Designing a nanobody against a bacterial DUF5615 domain-containing protein

How does a binder grip a surface where acidic, basic and greasy side chains lie close together? This site on a bacterial DUF5615 domain-containing protein mixes all three across helices, strand and loop, so a charge that suits one neighbor may repel the next. All structures and binding outcomes here come from computation, and none has been measured.

Target sequence: MKLLADENIDKPIVARLRVDGHIVFYVAEIGPGLPDNKVIELSNKEEALLLTADKDFGELVFRQSLIMQGVILIRLAGLPSGYKAELVSKVIKEHI

Starting nanobody: EVQLVESGGGLVQAGGSLRLSCVASGITSGLDLMAWYRQPPGNERDWVATILDDSLNYADSVKGRFTVSRDNAKNTLYLQMNSLEPEDTATYYCWDIENQIWGQGTLVTVSS

Predicted structure:
């Protein structure tokens, strides 16, 4: 599937999702510091599901249906990055 | 299929200027989401600049020295590089982000 990973998503998570065969647009590669409105615009333009660790941004997108494909909020602070990547991989697979 | 060809690289002395071109060929819907990257010798590719529609974003290391522009009539993205420093030595790539297509790169060498 197509995913847009917000800048606050760890690089190992992005790498794992690409290994799983997903198309991942990563904000840290596209333009670090893109404003939230540009992130929303890009997610809709590419028809991508938003992946973010920012609670306020994620909840705003969800409540106001700002992204047609939807949003996944990741709150896994404190876990090892490899374990986070495995958990996110499983959640994305089950979302399909 | 879209193909990207960078050109304009070469040897330039510190303080000099150079203009890179990235020509897109094939059937394209425009140059709305494009980036410049560079790869210094022996290092990973580093982000330089991005154009998203009319919005331009630059890495802090190049702000005020580099300028991105485009000419849609020629399907060409430009990178104007001024006040070049030896640290700007790299292979420069353009990236069509929407189509996930990279160019083959053009080498820029800045000598002191």
């Amino acid at each position: 599937m197509k995913l847009l990973a917000d800048e606050n998503i760890d690089k190992p998570i992005v790498a794992r999702l690409r290994v799983d065969g997903h198309i991942v647009f990563y904000v840290a590669e596209i333009g670090p510091g893109l404003p939230d409105n540009k992130v929303i615009e890009l997610s809709n333009k590419e028809e991508a599901l938003l992946l973010t660790a920012d609670k306020d941004f994620g909840e705003l997108v969800f409540r106001q249906s700002l992204i047609m494909q939807g949003v996944i909020l990741i709150r896994l602070a404190g876990l090892p990055s490899g374990y986070k990547a495995e958990l996110v991989s499983k959640v994305i697979k089950e979302h399909i | 299929e879209v193909q990207l060809v960078e050109s304009g690289g070469g040897l330039v002395q510190a303080g000099g200027s150079l203009r890179l071109s990235c020509v897109a060929s094939g059937i394209t819907s425009g140059l709305d989401l494009m980036a410049w990257y560079r790869q210094p010798p022996g290092n990973e590719r580093d982000w330089v600049a991005t154009i998203l529609d009319d919005s331009l974003n630059y890495a802090d290391s190049v702000k005020g020295r580099f300028t991105v522009s485009r000419d849609n009539a020629k399907n060409t993205l430009y990178l104007q590089m001024n006040s070049l420093e030896p640290e700007d030595t790299a292979t420069y790539y353009c990236w069509d982000i929407e189509n996930q297509i990279w160019g083959q790169g053009t080498l820029v060498t800045v000598s002191s």

Residues are numbered sequentially along each chain, not by an antibody scheme. Every mutation is in the binder, whose variable loops are called CDRs. Each mutant is compared with the parent sequence, the best design so far. The starting nanobody has no reliably modelled position on the target.

1. Q: S55 in CDR2 has no assignable contacts. What does S55→N do? A: Predicted affinity falls. The binder's placement stays uncertain, so contacts cannot explain why.

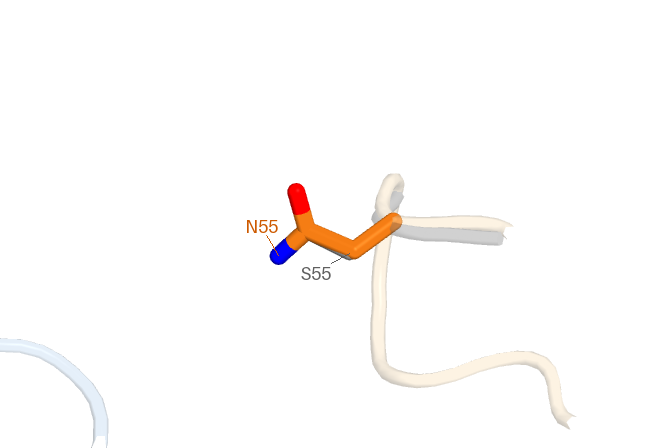
S55→N, with the old binder overlaid on the new pose, the old side chain gray and the new orange; target residues, blue in close-ups, are too distant to appear. Each close-up shows one of several predicted models, with close polar atoms joined by dashes; a bond that most other predictions lack is treated as absent in the text.

2. Q: E98 in CDR3 also has no known partner. How does the aromatic swap E98→F fare? A: The mutant's predicted affinity falls, and there is no dependable pose to interpret.

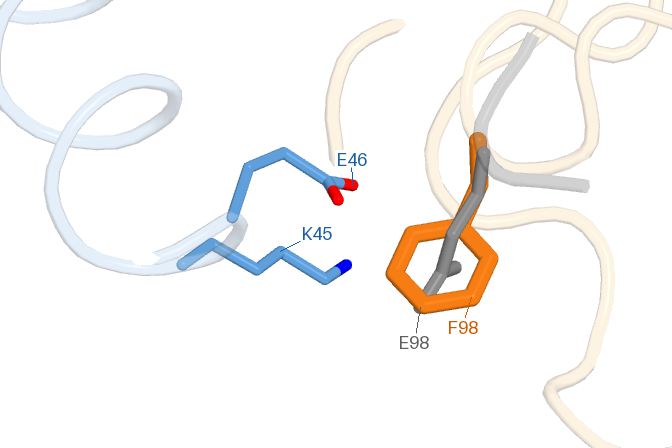
E98→F, with target K45 and E46.

3. Q: What about Q100→W, which enlarges another CDR3 residue without established contacts? A: Predicted affinity falls. With the binding mode unresolved, the cause is unknown.

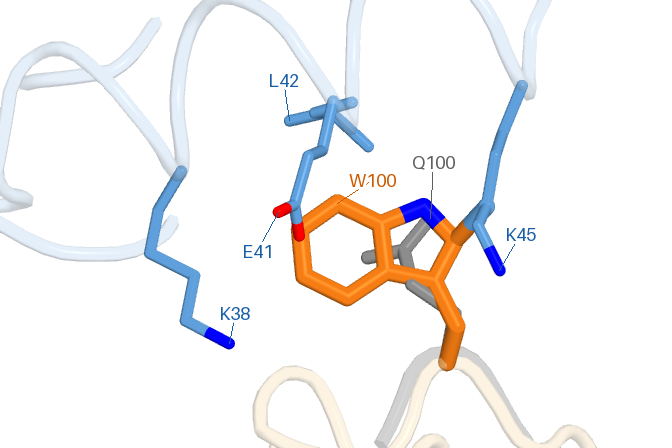
Q100→W, with the old binder overlaid on the new pose, and target K38, E41, L42 and K45.

4. Q: L33→G removes a CDR1 side chain whose partners are undefined. What follows? A: Predicted affinity falls, again without a trustworthy structure to explain it.

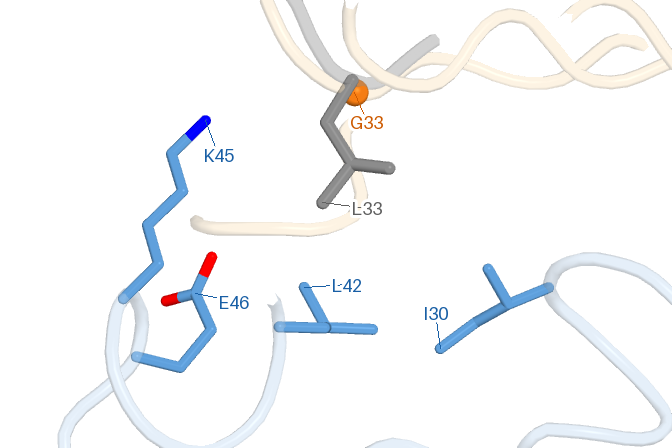
L33→G, with target I30, L42, K45 and E46.

5. Q: Binder E98 still has no known partner. What does reversing its charge with E98→R do? A: Predicted affinity rises, and this mutant becomes the parent sequence. A credible pose emerges, with R98 forming a salt bridge to target E46. That attraction probably outweighs repulsion from nearby target K45, and neither glutamate nor phenylalanine could supply it.

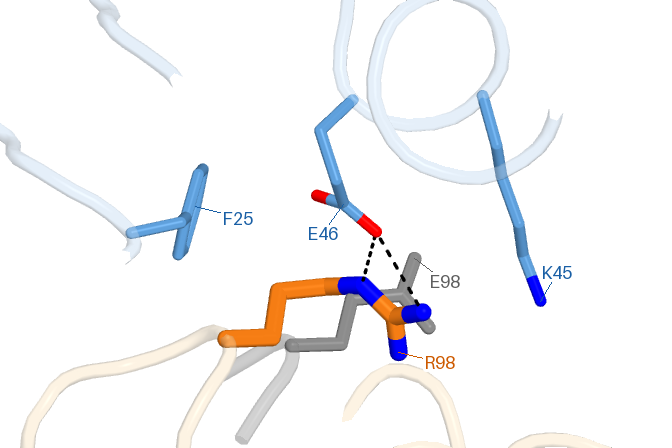
E98→R, with target F25, K45 and E46.

6. Q: D32 in CDR1 forms a salt bridge with target K45. What happens when D32→E lengthens it? A: Predicted affinity falls. The bridge survives, so the contacts leave this loss unexplained.

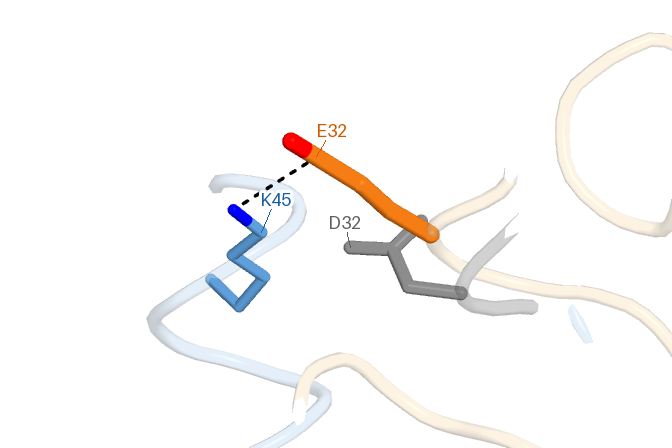
D32→E, with target K45.

7. Q: T50 in CDR2 rests against target I30 and hydrogen-bonds to its backbone. How does T50→N fare? A: Predicted affinity falls sharply, and the pose becomes unreliable. Asparagine can also hydrogen-bond, but probably lacks the compact, branched shape that lets threonine bond and pack at once.

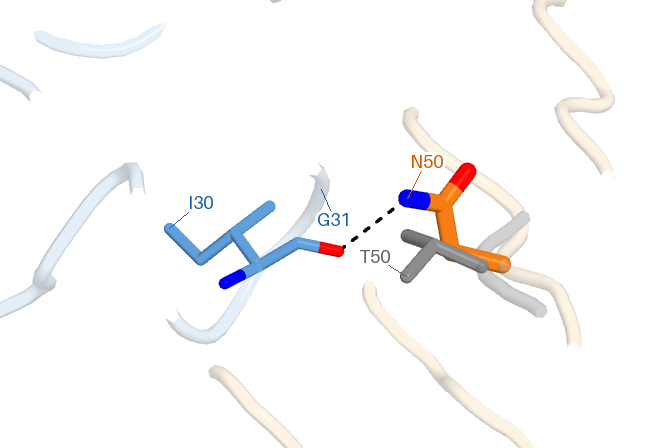
T50→N, with target I30 and G31.

8. Q: L52 in CDR2 grazes target L42. What comes of L52→P? A: Predicted affinity falls steeply, leaving no clear binding mode. Proline may distort the loop, or the leucine may matter more than its light contact suggests.

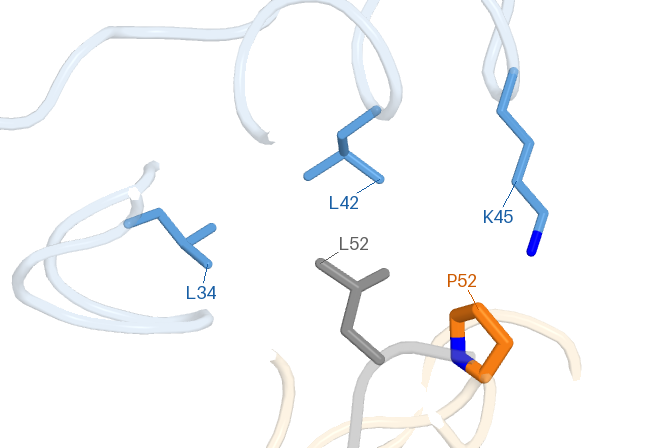
L52→P, with target L34, L42 and K45.

9. Q: Binder N57 brushes target L34, W95 lies against target E29, and R98 pairs with target E46. What do N57→L in CDR2 and W95→A and R98→W in CDR3 do together? A: Predicted affinity falls a long way, and the binder can no longer be placed reliably. Losing the salt bridge may contribute, but no single mutation can be blamed.

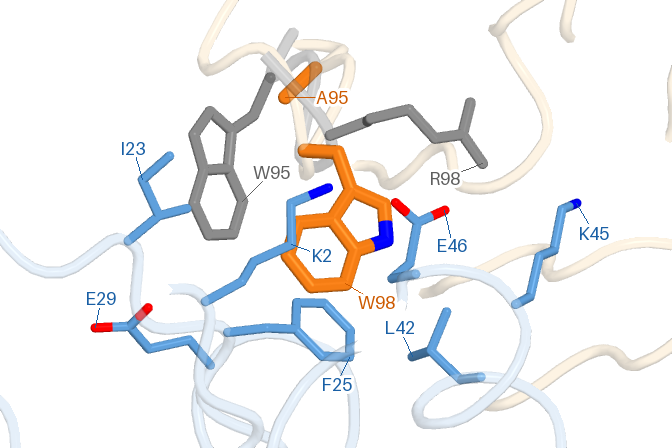
R98→W and W95→A, with target residues including F25, E29, K45 and E46.

10. Q: L33 in CDR1 now sits against target L42. What is the effect of L33→P? A: Predicted affinity falls heavily, with no dependable pose. Since glycine also lost ground here, leucine's hydrophobic bulk probably matters, though either replacement could also disturb the backbone.

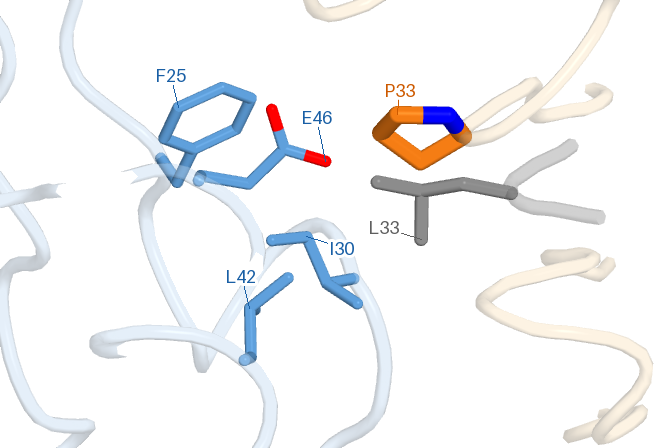
L33→P, with target F25, I30, L42 and E46.

11. Q: D53 in CDR2 forms a salt bridge with target K45, while binder W95 touches target E29 and R98 pairs with target E46. What results from combining D53→Y, W95→R and R98→H? A: Predicted affinity rises, and all three enter the parent sequence. Y53 lies across target E41, L42 and K45 and hydrogen-bonds to E46. R95 forms a salt bridge with target E29, despite nearby target R18, and H98 hydrogen-bonds to target E46. Binder L52 settles against target K38 and L42, while binder D32 loses its bridge. Broader packing and the new charge pair plausibly outweigh the lost bridges, but this mutant alone cannot divide the credit.

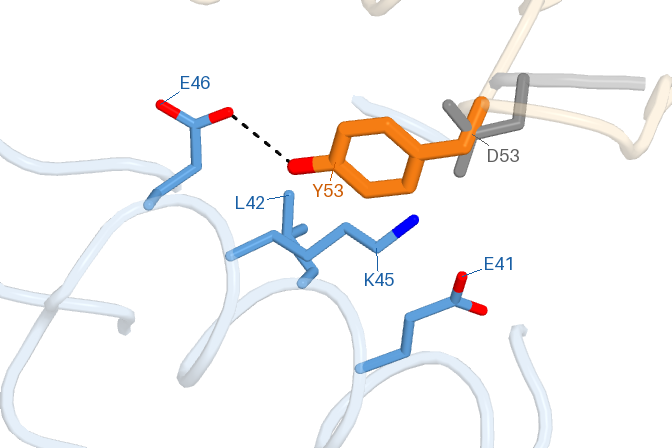
D53→Y, with target E41, L42, K45 and E46.

12. Q: Binder R95 pairs with target E29 but sits near the like charge of target R18. What does reverting it with R95→W do? A: Predicted affinity falls. Tryptophan touches E29 without a salt bridge, and binder Y37, W47 and L52 lose their packing against target E29, I30 and K38, respectively. This isolates a benefit of arginine, most likely its charge pairing.

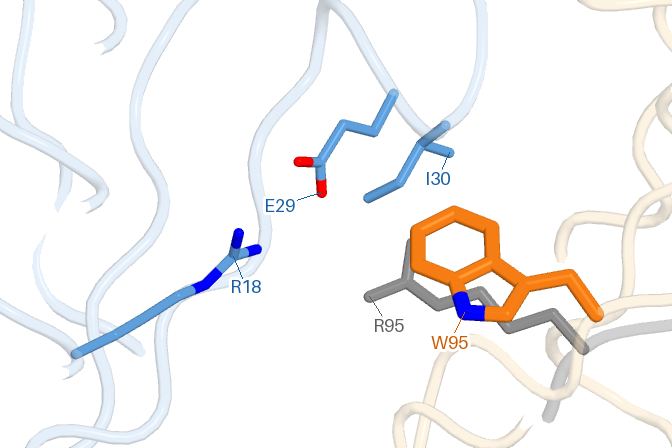
R95→W, with target R18, E29 and I30.

13. Q: Binder L52 now nestles against target K38 and L42. How does L52→G fare? A: Predicted affinity falls sharply, and the pose becomes uncertain. Taken with the proline result, this suggests that leucine supplies needed packing, supports the loop's shape, or both.

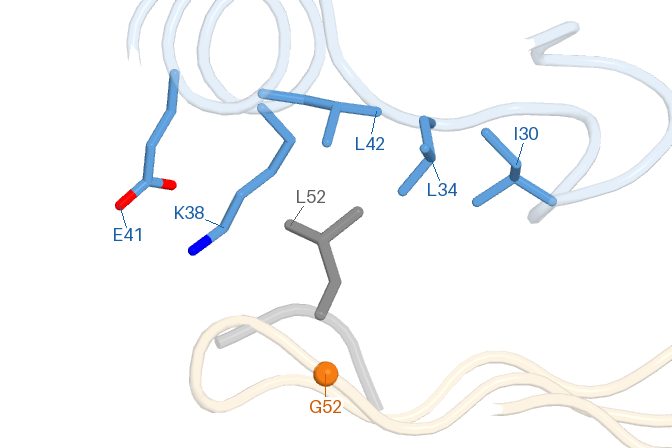
L52→G, with target I30, L34, K38, E41 and L42.

14. Q: Binder S55 makes only glancing contact with target K38. What does S55→V bring? A: The predicted affinity falls. Valine presses against K38, but binder Y37, L52 and Y53 lose their packing against target E29, K38 and E41, respectively. A larger residue here may shift the interface, which would also fit the earlier loss with asparagine.

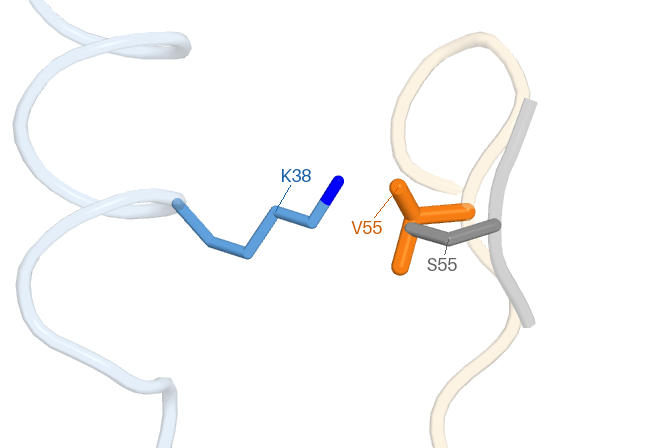
S55→V, with target K38.

15. Q: I97 in CDR3 contacts target F25 and I30. What happens when I97→V trims one carbon? A: Predicted affinity is essentially unchanged, and the parent sequence keeps isoleucine. Valine reaches both partners, so the extra carbon appears to add little.

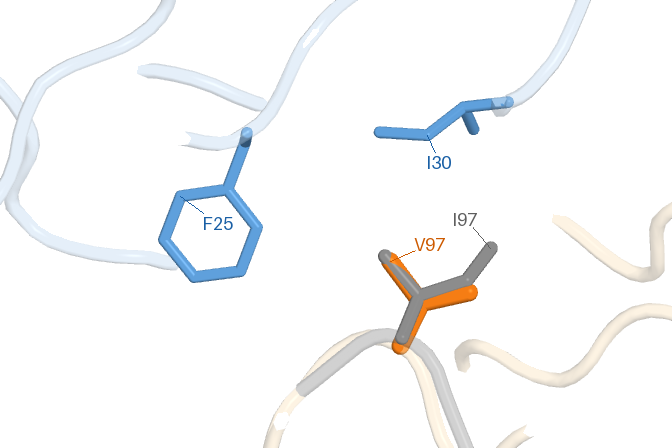
I97→V, with target F25 and I30.

16. Q: Binder H98 touches and hydrogen-bonds to target E46. What does H98→R do? A: Predicted affinity rises, and the mutation is kept. R98 restores the salt bridge to E46, and binder L52 gains contact with target L34. Arginine's dependable positive charge probably suits this glutamate better than a mostly neutral histidine does. A favorable group of mutations can thus include one worth undoing.

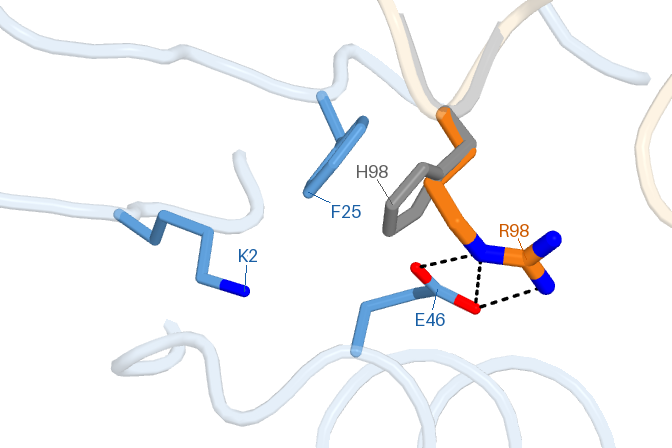
H98→R, with target K2, F25 and E46.

The best design overall carries D53→Y, W95→R and E98→R. Its predicted affinity is far above that of the start, and its interface is modelled with confidence.

Final nanobody: EVQLVESGGGLVQAGGSLRLSCVASGITSGLDLMAWYRQPPGNERDWVATILYDSLNYADSVKGRFTVSRDNAKNTLYLQMNSLEPEDTATYYCRDIRNQIWGQGTLVTVSS

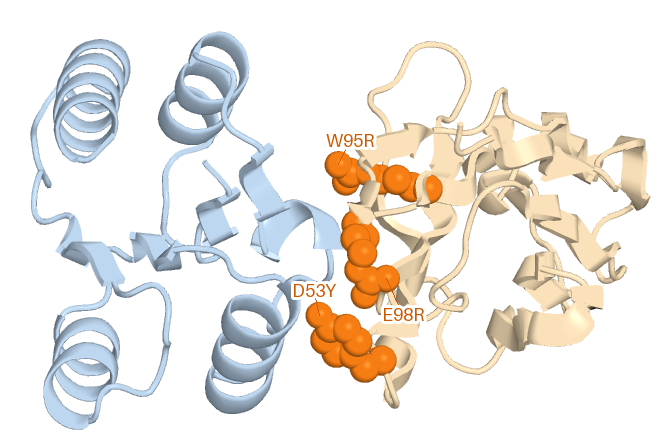
The whole final complex, with the target pale blue, the binder pale orange, and side chains that differ from the start as orange spheres.

What does this target want from a binder? The predictions favor arginines at binder positions 95 and 98, paired with target E29 and E46. They also favor hydrophobic packing, with binder L33 and L52 against target L42, and isoleucine or valine at binder position 97 against target F25 and I30. Binder Y53 adds broad contact along a target helix, although its benefit was never tested alone.

Small hydroxyl-bearing residues suit binder positions 50 and 55: in the final model, T50 hydrogen-bonds to the backbone of target I30, and S55 to target K38. Binder Y37 and W47 in the framework, and Q100 in CDR3, add hydrogen bonds to the target backbone at E29, I30 and V24, respectively.

In the binder, the predictions argue against glycine or proline at 33 and 52, glutamate at 32, asparagine at 50, asparagine or valine at 55, tryptophan at 95 or 100, and an acidic or aromatic residue at 98.